Scientist: How does a binder grip a surface that mixes exposed aromatic rings with charged side chains and polar loops? It has to cover the rings without stranding the polar groups.

Colleague: That is the problem posed by this site on the SSCRP protein from Trichoderma. Both the structures and the binding outcomes here are computed, not measured.

Scientist: The target is: MKPLSFFTVLLAASGVNAKVTNLPKKEVKCSGVSRAFQVSDVEKAGEAAIKHKNSPIGARLYPHRYYFDRPDCPGDLWGFPLSWTIEYTGGDPGLVRGIFTFTEVGGVLEARYCGTYAHKTKPGDNNFYICT

The starting binder, a nanobody, is: QVQLQESGGGLVQAGGSLRLSCAAAGRIFESYAMGWFRQAPGKEREFVGTMLLRTGKTYYADSVKGRFIISRDNAKNTVYLQMNSLKPEDTAVYYCAAGHALSPGDEDAAYWGQGTQVTVSS

Numbering runs sequentially along each chain, with no antibody scheme. Where does the binder sit?

Colleague: Its CDR2 and nearby framework gather around target Tyr67. Its CDR3, which includes positions 100 to 111, runs along the target's His64 to Phe68 stretch and reaches the loop around Asn127.

Scientist: The first step is Y59W/Y111E. Binder Tyr59, in CDR2, rests on target Tyr67, while Tyr111 packs against and hydrogen-bonds to target Gly124 and Asp125. Would these mutations make a poorer binder?

Colleague: Yes, a poorer one is predicted. Trp59 still meets target Tyr67, but Glu111 only grazes Gly124. A carboxylate near the target's Asp125 may be unwelcome, though neither mutation is isolated.

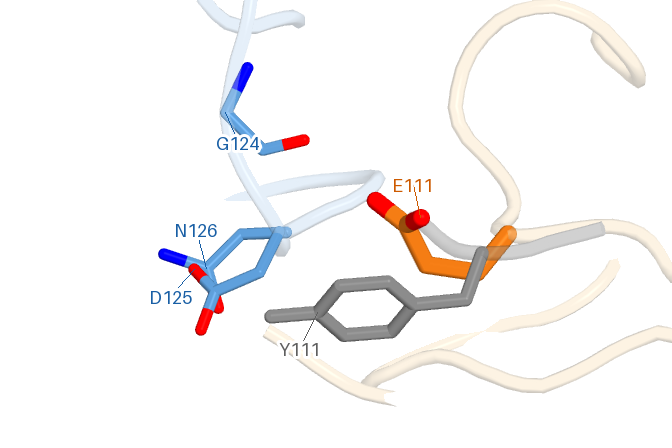
Y111E near target Gly124, Asp125 and Asn126, with the old side chain gray, the new one orange and target residues blue. Throughout, dashed lines are the polar contacts of just the one model drawn; only those that persist from model to model count as bonds in the text.

Scientist: Take A101F/D108T. Binder Ala101 touches target Phe68 and Phe128, with a backbone hydrogen bond to Asn127, and Asp108 bonds to target His119. Which ranks higher, variant or start?

Colleague: The start is predicted to bind more strongly. Phe101 reaches further, to target Tyr66 and Tyr117, and Thr108 meets Phe128, but the bonds to Asn127 and His119 go. Extra aromatic contact apparently does not repay those losses.

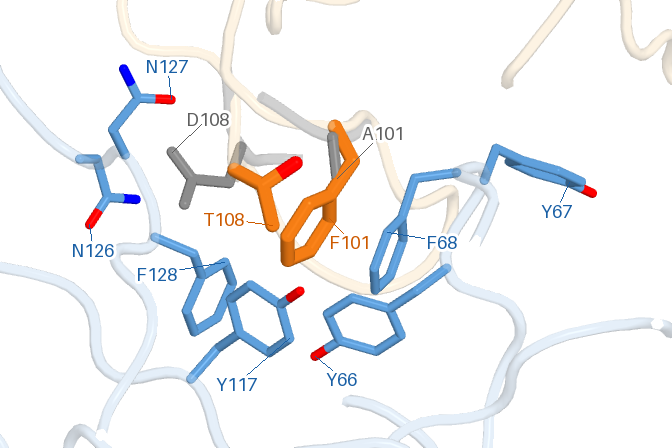
A101F/D108T with target Tyr66, Phe68, Tyr117 and Phe128.

Scientist: In H100R/Y111L, Tyr111 changes along with His100, which packs on target Phe68, Asn126 and Ile130 and bonds through its backbone to Asn127. Is this predicted to be an improvement?

Colleague: Yes, and it becomes the best design so far. Arg100 keeps the backbone bond and adds a hydrogen bond to target Asn126, while Leu111 still covers Gly124 and Asp125. Binder Ser103 and Pro104 gain bonds to target Arg65 and His64, so CDR3 may sit better overall. The two mutations share the credit.

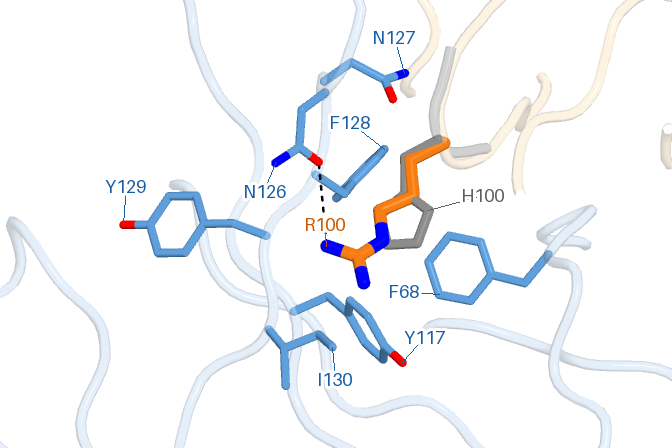
H100R with target Phe68, Asn126, Asn127 and Ile130.

Scientist: Binder Tyr32, in CDR1, lies against target Asp125 and hydrogen-bonds to its backbone. Is Y32F tolerated without loss of affinity?

Colleague: Yes, predicted affinity is about unchanged. Phe32 keeps the packing without the bond, suggesting that the hydroxyl adds little in this pose. Tyr32 stays.

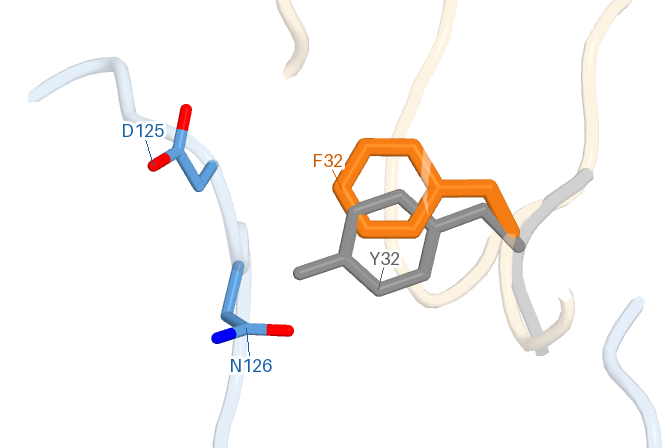
Y32F beside target Asp125 and Asn126.

Scientist: Now R100Y/S103V/A110F. Binder Arg100 holds target Asn126 and Asn127, Ser103 bonds to target His64 and the Arg65 backbone, and Ala110 skims target Pro123 and Asn127. Does this gain or lose affinity?

Colleague: It loses a great deal in the prediction. Tyr100 retains the backbone bond, and Phe110 finds no new contact. Val103 has no hydroxyl to replace serine's bonds, and binder Leu102 loses its backbone pairing with target Tyr67. That loosening along the strand could explain the drop, but any of the three may contribute.

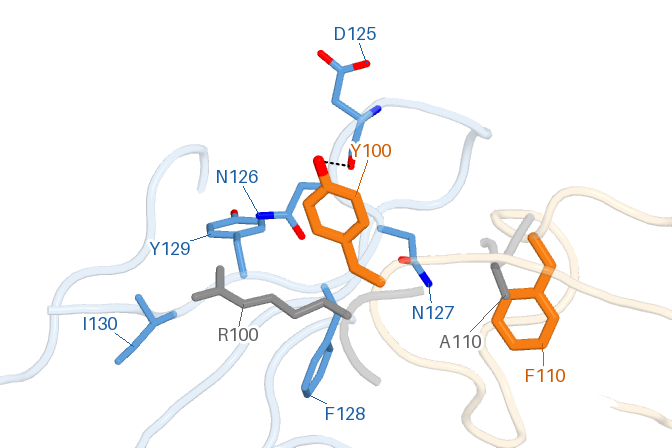
R100Y/A110F along the target's Asp125 to Ile130 stretch.

Scientist: Suppose R100N alone replaces that arginine, which also leans on target Ile130. Would binding be poorer?

Colleague: No, it is expected to be about as good. The pose shifts, and Asn100 keeps the backbone bond to target Asn127 while adding one to the Phe128 backbone. A positive charge seems unnecessary here, although Arg100 is retained.

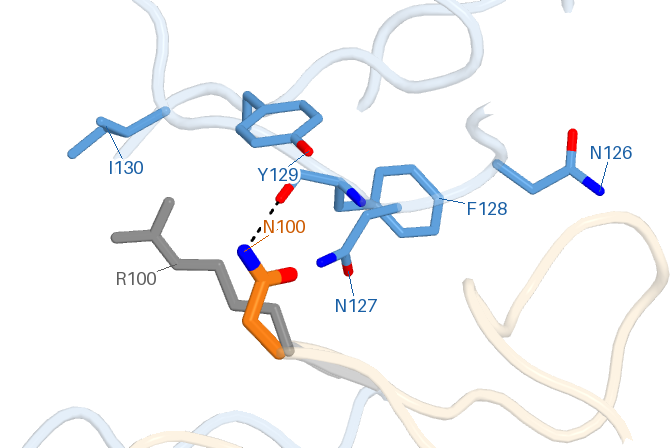
R100N with target Asn126, Asn127, Phe128 and Ile130.

Scientist: Binder Asp106 forms a salt bridge with target Arg97 and hydrogen-bonds to Tyr62, His64 and Tyr66. How does D106R rank against the best design so far?

Colleague: The design with aspartate is predicted to bind more strongly. Arg106 loses that whole network and merely brushes target His119. The charge reversal probably suits poorly a patch with arginine and hydrogen-bond donors of its own.

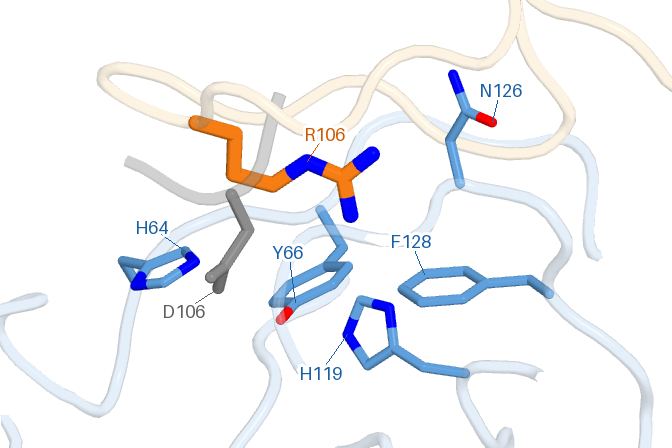
D106R near target His64, Tyr66 and His119, with the old binder laid onto the new pose.

Scientist: A110V changes only the alanine that skims target Pro123 and Asn127. Is it an improvement?

Colleague: No, a large step backward is predicted. Val110 hardly reaches target Asn126, and binder Ala109 loses its backbone bond to target Gly124. Position 110's own contacts don't explain so large an effect, but extra bulk may disturb how the loop lies.

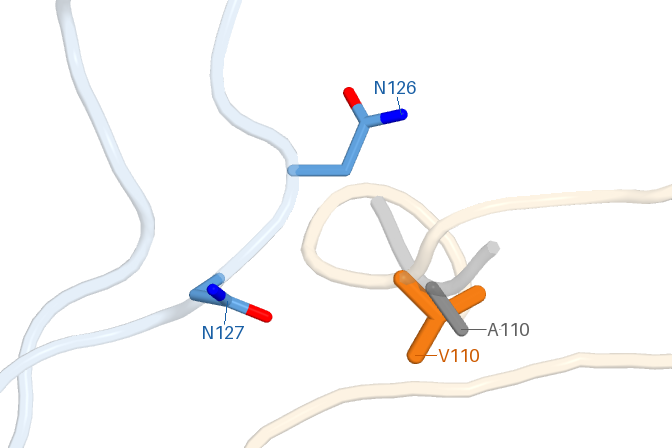
A110V beside target Asn126 and Asn127.

Scientist: Consider S31G/Y59L/A101T. Binder Ser31, in CDR1, grazes target Asp69, Tyr59 rests on target Tyr67, and Ala101 meets target Phe68 and Phe128. Is that tolerated?

Colleague: No, predicted affinity falls sharply. The variant has no reliably modelled placement, so its contacts cannot be read and no single mutation can be blamed.

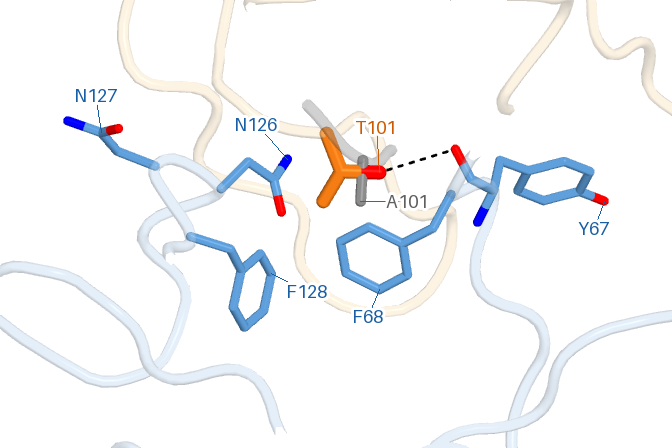
A101T with target Tyr67, Phe68, Asn127 and Phe128.

Scientist: R100S/A110E changes the arginine bonded to target Asn126 and Asn127, and the alanine at the edge of that loop. Does it gain or lose affinity?

Colleague: It is predicted to lose heavily. The pose moves, Ser100 touches target Phe128, and Glu110 presses on Asn126 and Asn127. Binder positions 100, 101 and 109 all lose backbone bonds to that loop. This again fits a need for a small residue at 110, though serine may contribute.

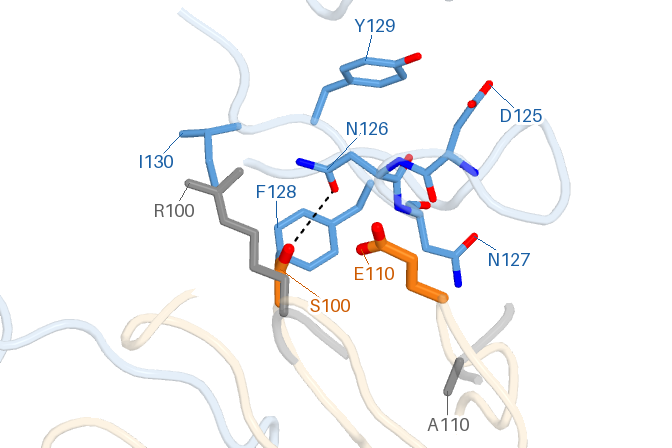
R100S/A110E with target Asn126, Asn127 and Phe128.

Scientist: Suppose S31Y/L52M/L111P were present. Binder Ser31 is just within reach of target Asp69, Leu52 in CDR2 packs on target Tyr67 and Phe68, and Leu111 covers target Gly124 and Asp125. Would it bind more poorly?

Colleague: Yes, far more poorly in the prediction. Met52 keeps leucine's partners, but neither Tyr31 nor Pro111 makes lasting contact. Proline may constrain the base of CDR3, though its effect is not separated from the others.

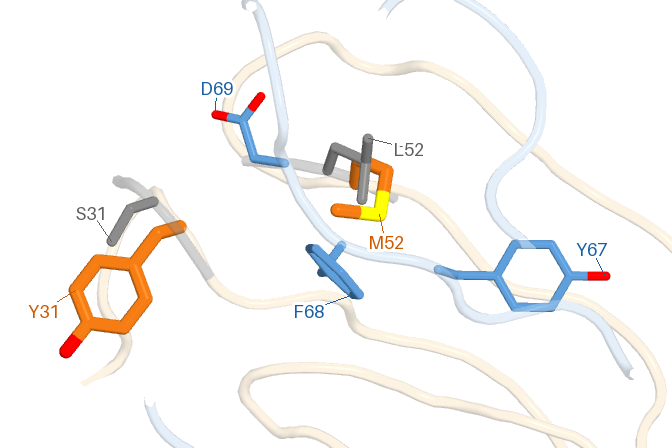
L52M and S31Y near target Tyr67, Phe68 and Asp69.

Scientist: Rank R100H/A109G/L111V against the best design so far. Binder Arg100 and Leu111 hold the target's Gly124 to Asn127 loop, and Ala109 packs on target Lys120 and pairs with the Gly124 backbone.

Colleague: The best design so far is predicted to be stronger. His100 keeps only its backbone bond to target Asn127, while Gly109 and Val111 make glancing contacts. Smaller side chains and glycine's flexibility plausibly loosen the hold on this loop.

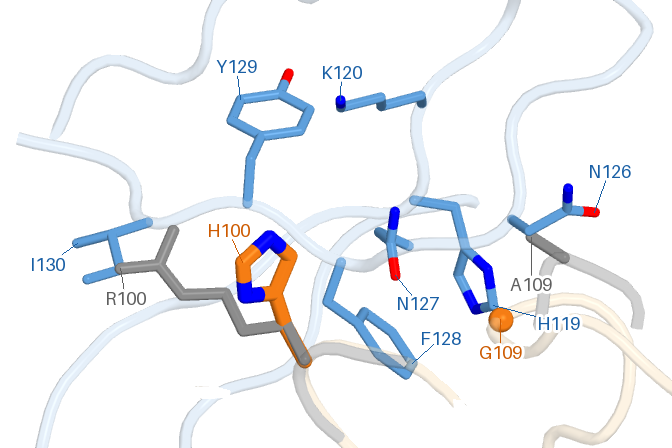
R100H/A109G with target His119, Lys120, Asn126 and Asn127.

Scientist: Binder Pro104 packs on target Tyr67 and makes a backbone hydrogen bond to His64. Is P104D an improvement?

Colleague: Yes, it is predicted to be, and it becomes the best design so far. Asp104 packs on target His64, Arg65 and Tyr67, hydrogen-bonds to Tyr67, and pairs backbones with Arg65. Unlike proline, aspartate has a backbone NH to donate, which may help, as may its charge near arginine. The pose also shifts, and binder Tyr32 now bonds to target Asn127.

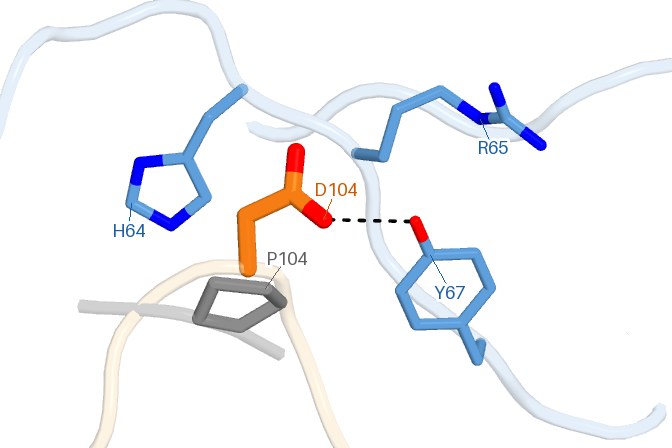
P104D with target His64, Arg65 and Tyr67.

Scientist: Next is F29S/A101V/G105S. Binder Phe29, in CDR1, has no persistent contact at this point, Ala101 touches target Phe68 and Phe128, and Gly105 brushes target His64. Are these tolerated?

Colleague: Yes, and predicted affinity even improves, so all three are carried forward. Val101 adds target Tyr66 to its partners, Ser105 meets target Arg60, and Ser29 stays clear of the interface. Valine may fill the aromatic cluster without phenylalanine's bulk, but every mutation at 101 comes with others, so that is uncertain.

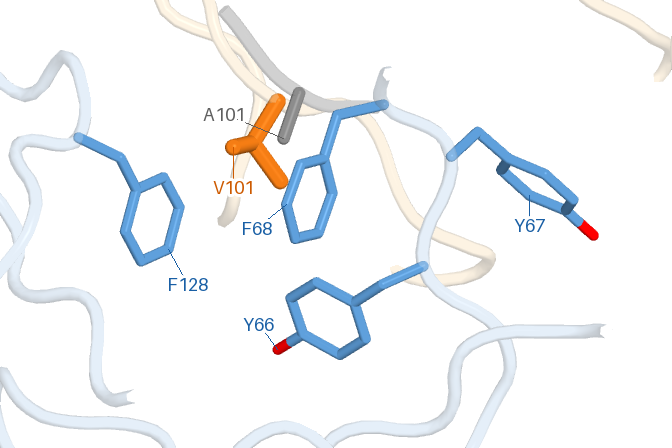
A101V among target Tyr66, Tyr67, Phe68 and Phe128.

Scientist: With binder Tyr32 hydrogen-bonded to target Asn127, does Y32I gain or lose affinity?

Colleague: It loses predicted affinity. Ile32 makes no consistent contact, and binder Arg100 also loses its backbone bond to target Asn127. Since phenylalanine is tolerated in the earlier pose, the ring may be what counts, or the hydroxyl may matter only after the shift.

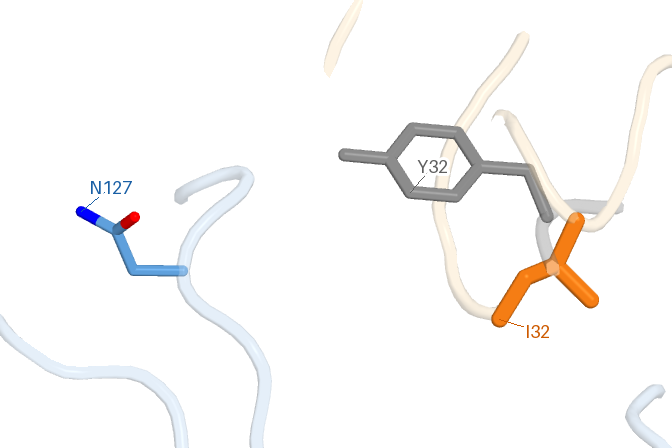
Y32I beside target Asn127.

Scientist: Suppose we have L102V/S105F/D108N. Binder Leu102 pairs backbones with target Tyr67, Ser105 touches target Arg60, and Asp108 now bonds to target Tyr66 and His119 and packs on Phe128. Would that be a poorer binder?

Colleague: Yes, a much poorer one is predicted. Val102 keeps the pairing and Phe105 reaches target Arg60 and His64, but Asn108 retains only the His119 bond. Binder Asp106 also loses the salt bridge it has by now formed with target Arg60. Removing a charge and adding bulk may together disrupt this polar patch.

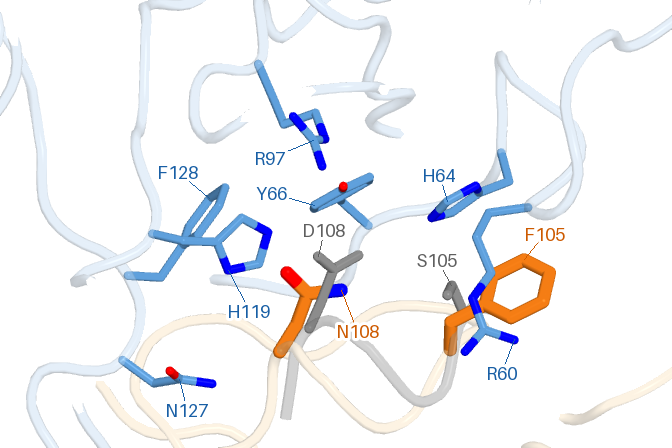
D108N and S105F with target Arg60, His64, Tyr66 and His119.

Scientist: Which design is best overall?

Colleague: The one carrying F29S/H100R/A101V/P104D/G105S/Y111L. It is predicted to bind far better than the start, with a confidently modelled interface.

Its sequence is: QVQLQESGGGLVQAGGSLRLSCAAAGRISESYAMGWFRQAPGKEREFVGTMLLRTGKTYYADSVKGRFIISRDNAKNTVYLQMNSLKPEDTAVYYCAAGRVLSDSDEDAALWGQGTQVTVSS

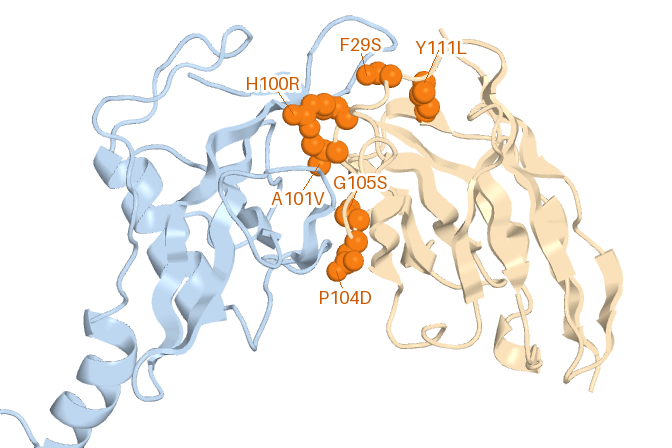
The final complex, with the target pale blue, the binder pale orange and side chains that differ from the start as orange spheres.

Scientist: So what does this target want from a binder?

Colleague: The predictions favor a CDR3 that pairs with the target backbone through binder Leu102 and Asp104, with Ser103 bonding to target His64. Binder Phe47, Thr50, Leu52 and Tyr59 surround target Tyr67, Arg54 pairs with target Asp69, and a modest hydrophobic side chain at 101 fits the aromatic cluster. Acidic residues at 106 to 108 suit the patch around target Arg60, Tyr66 and His119. Near target Asn127, the predictions favor an aromatic residue at binder position 32, arginine or asparagine at 100, and alanine at 110. They disfavor reversing the charge at 106, enlarging 110 and, less certainly, adding packing at the cost of hydrogen bonds.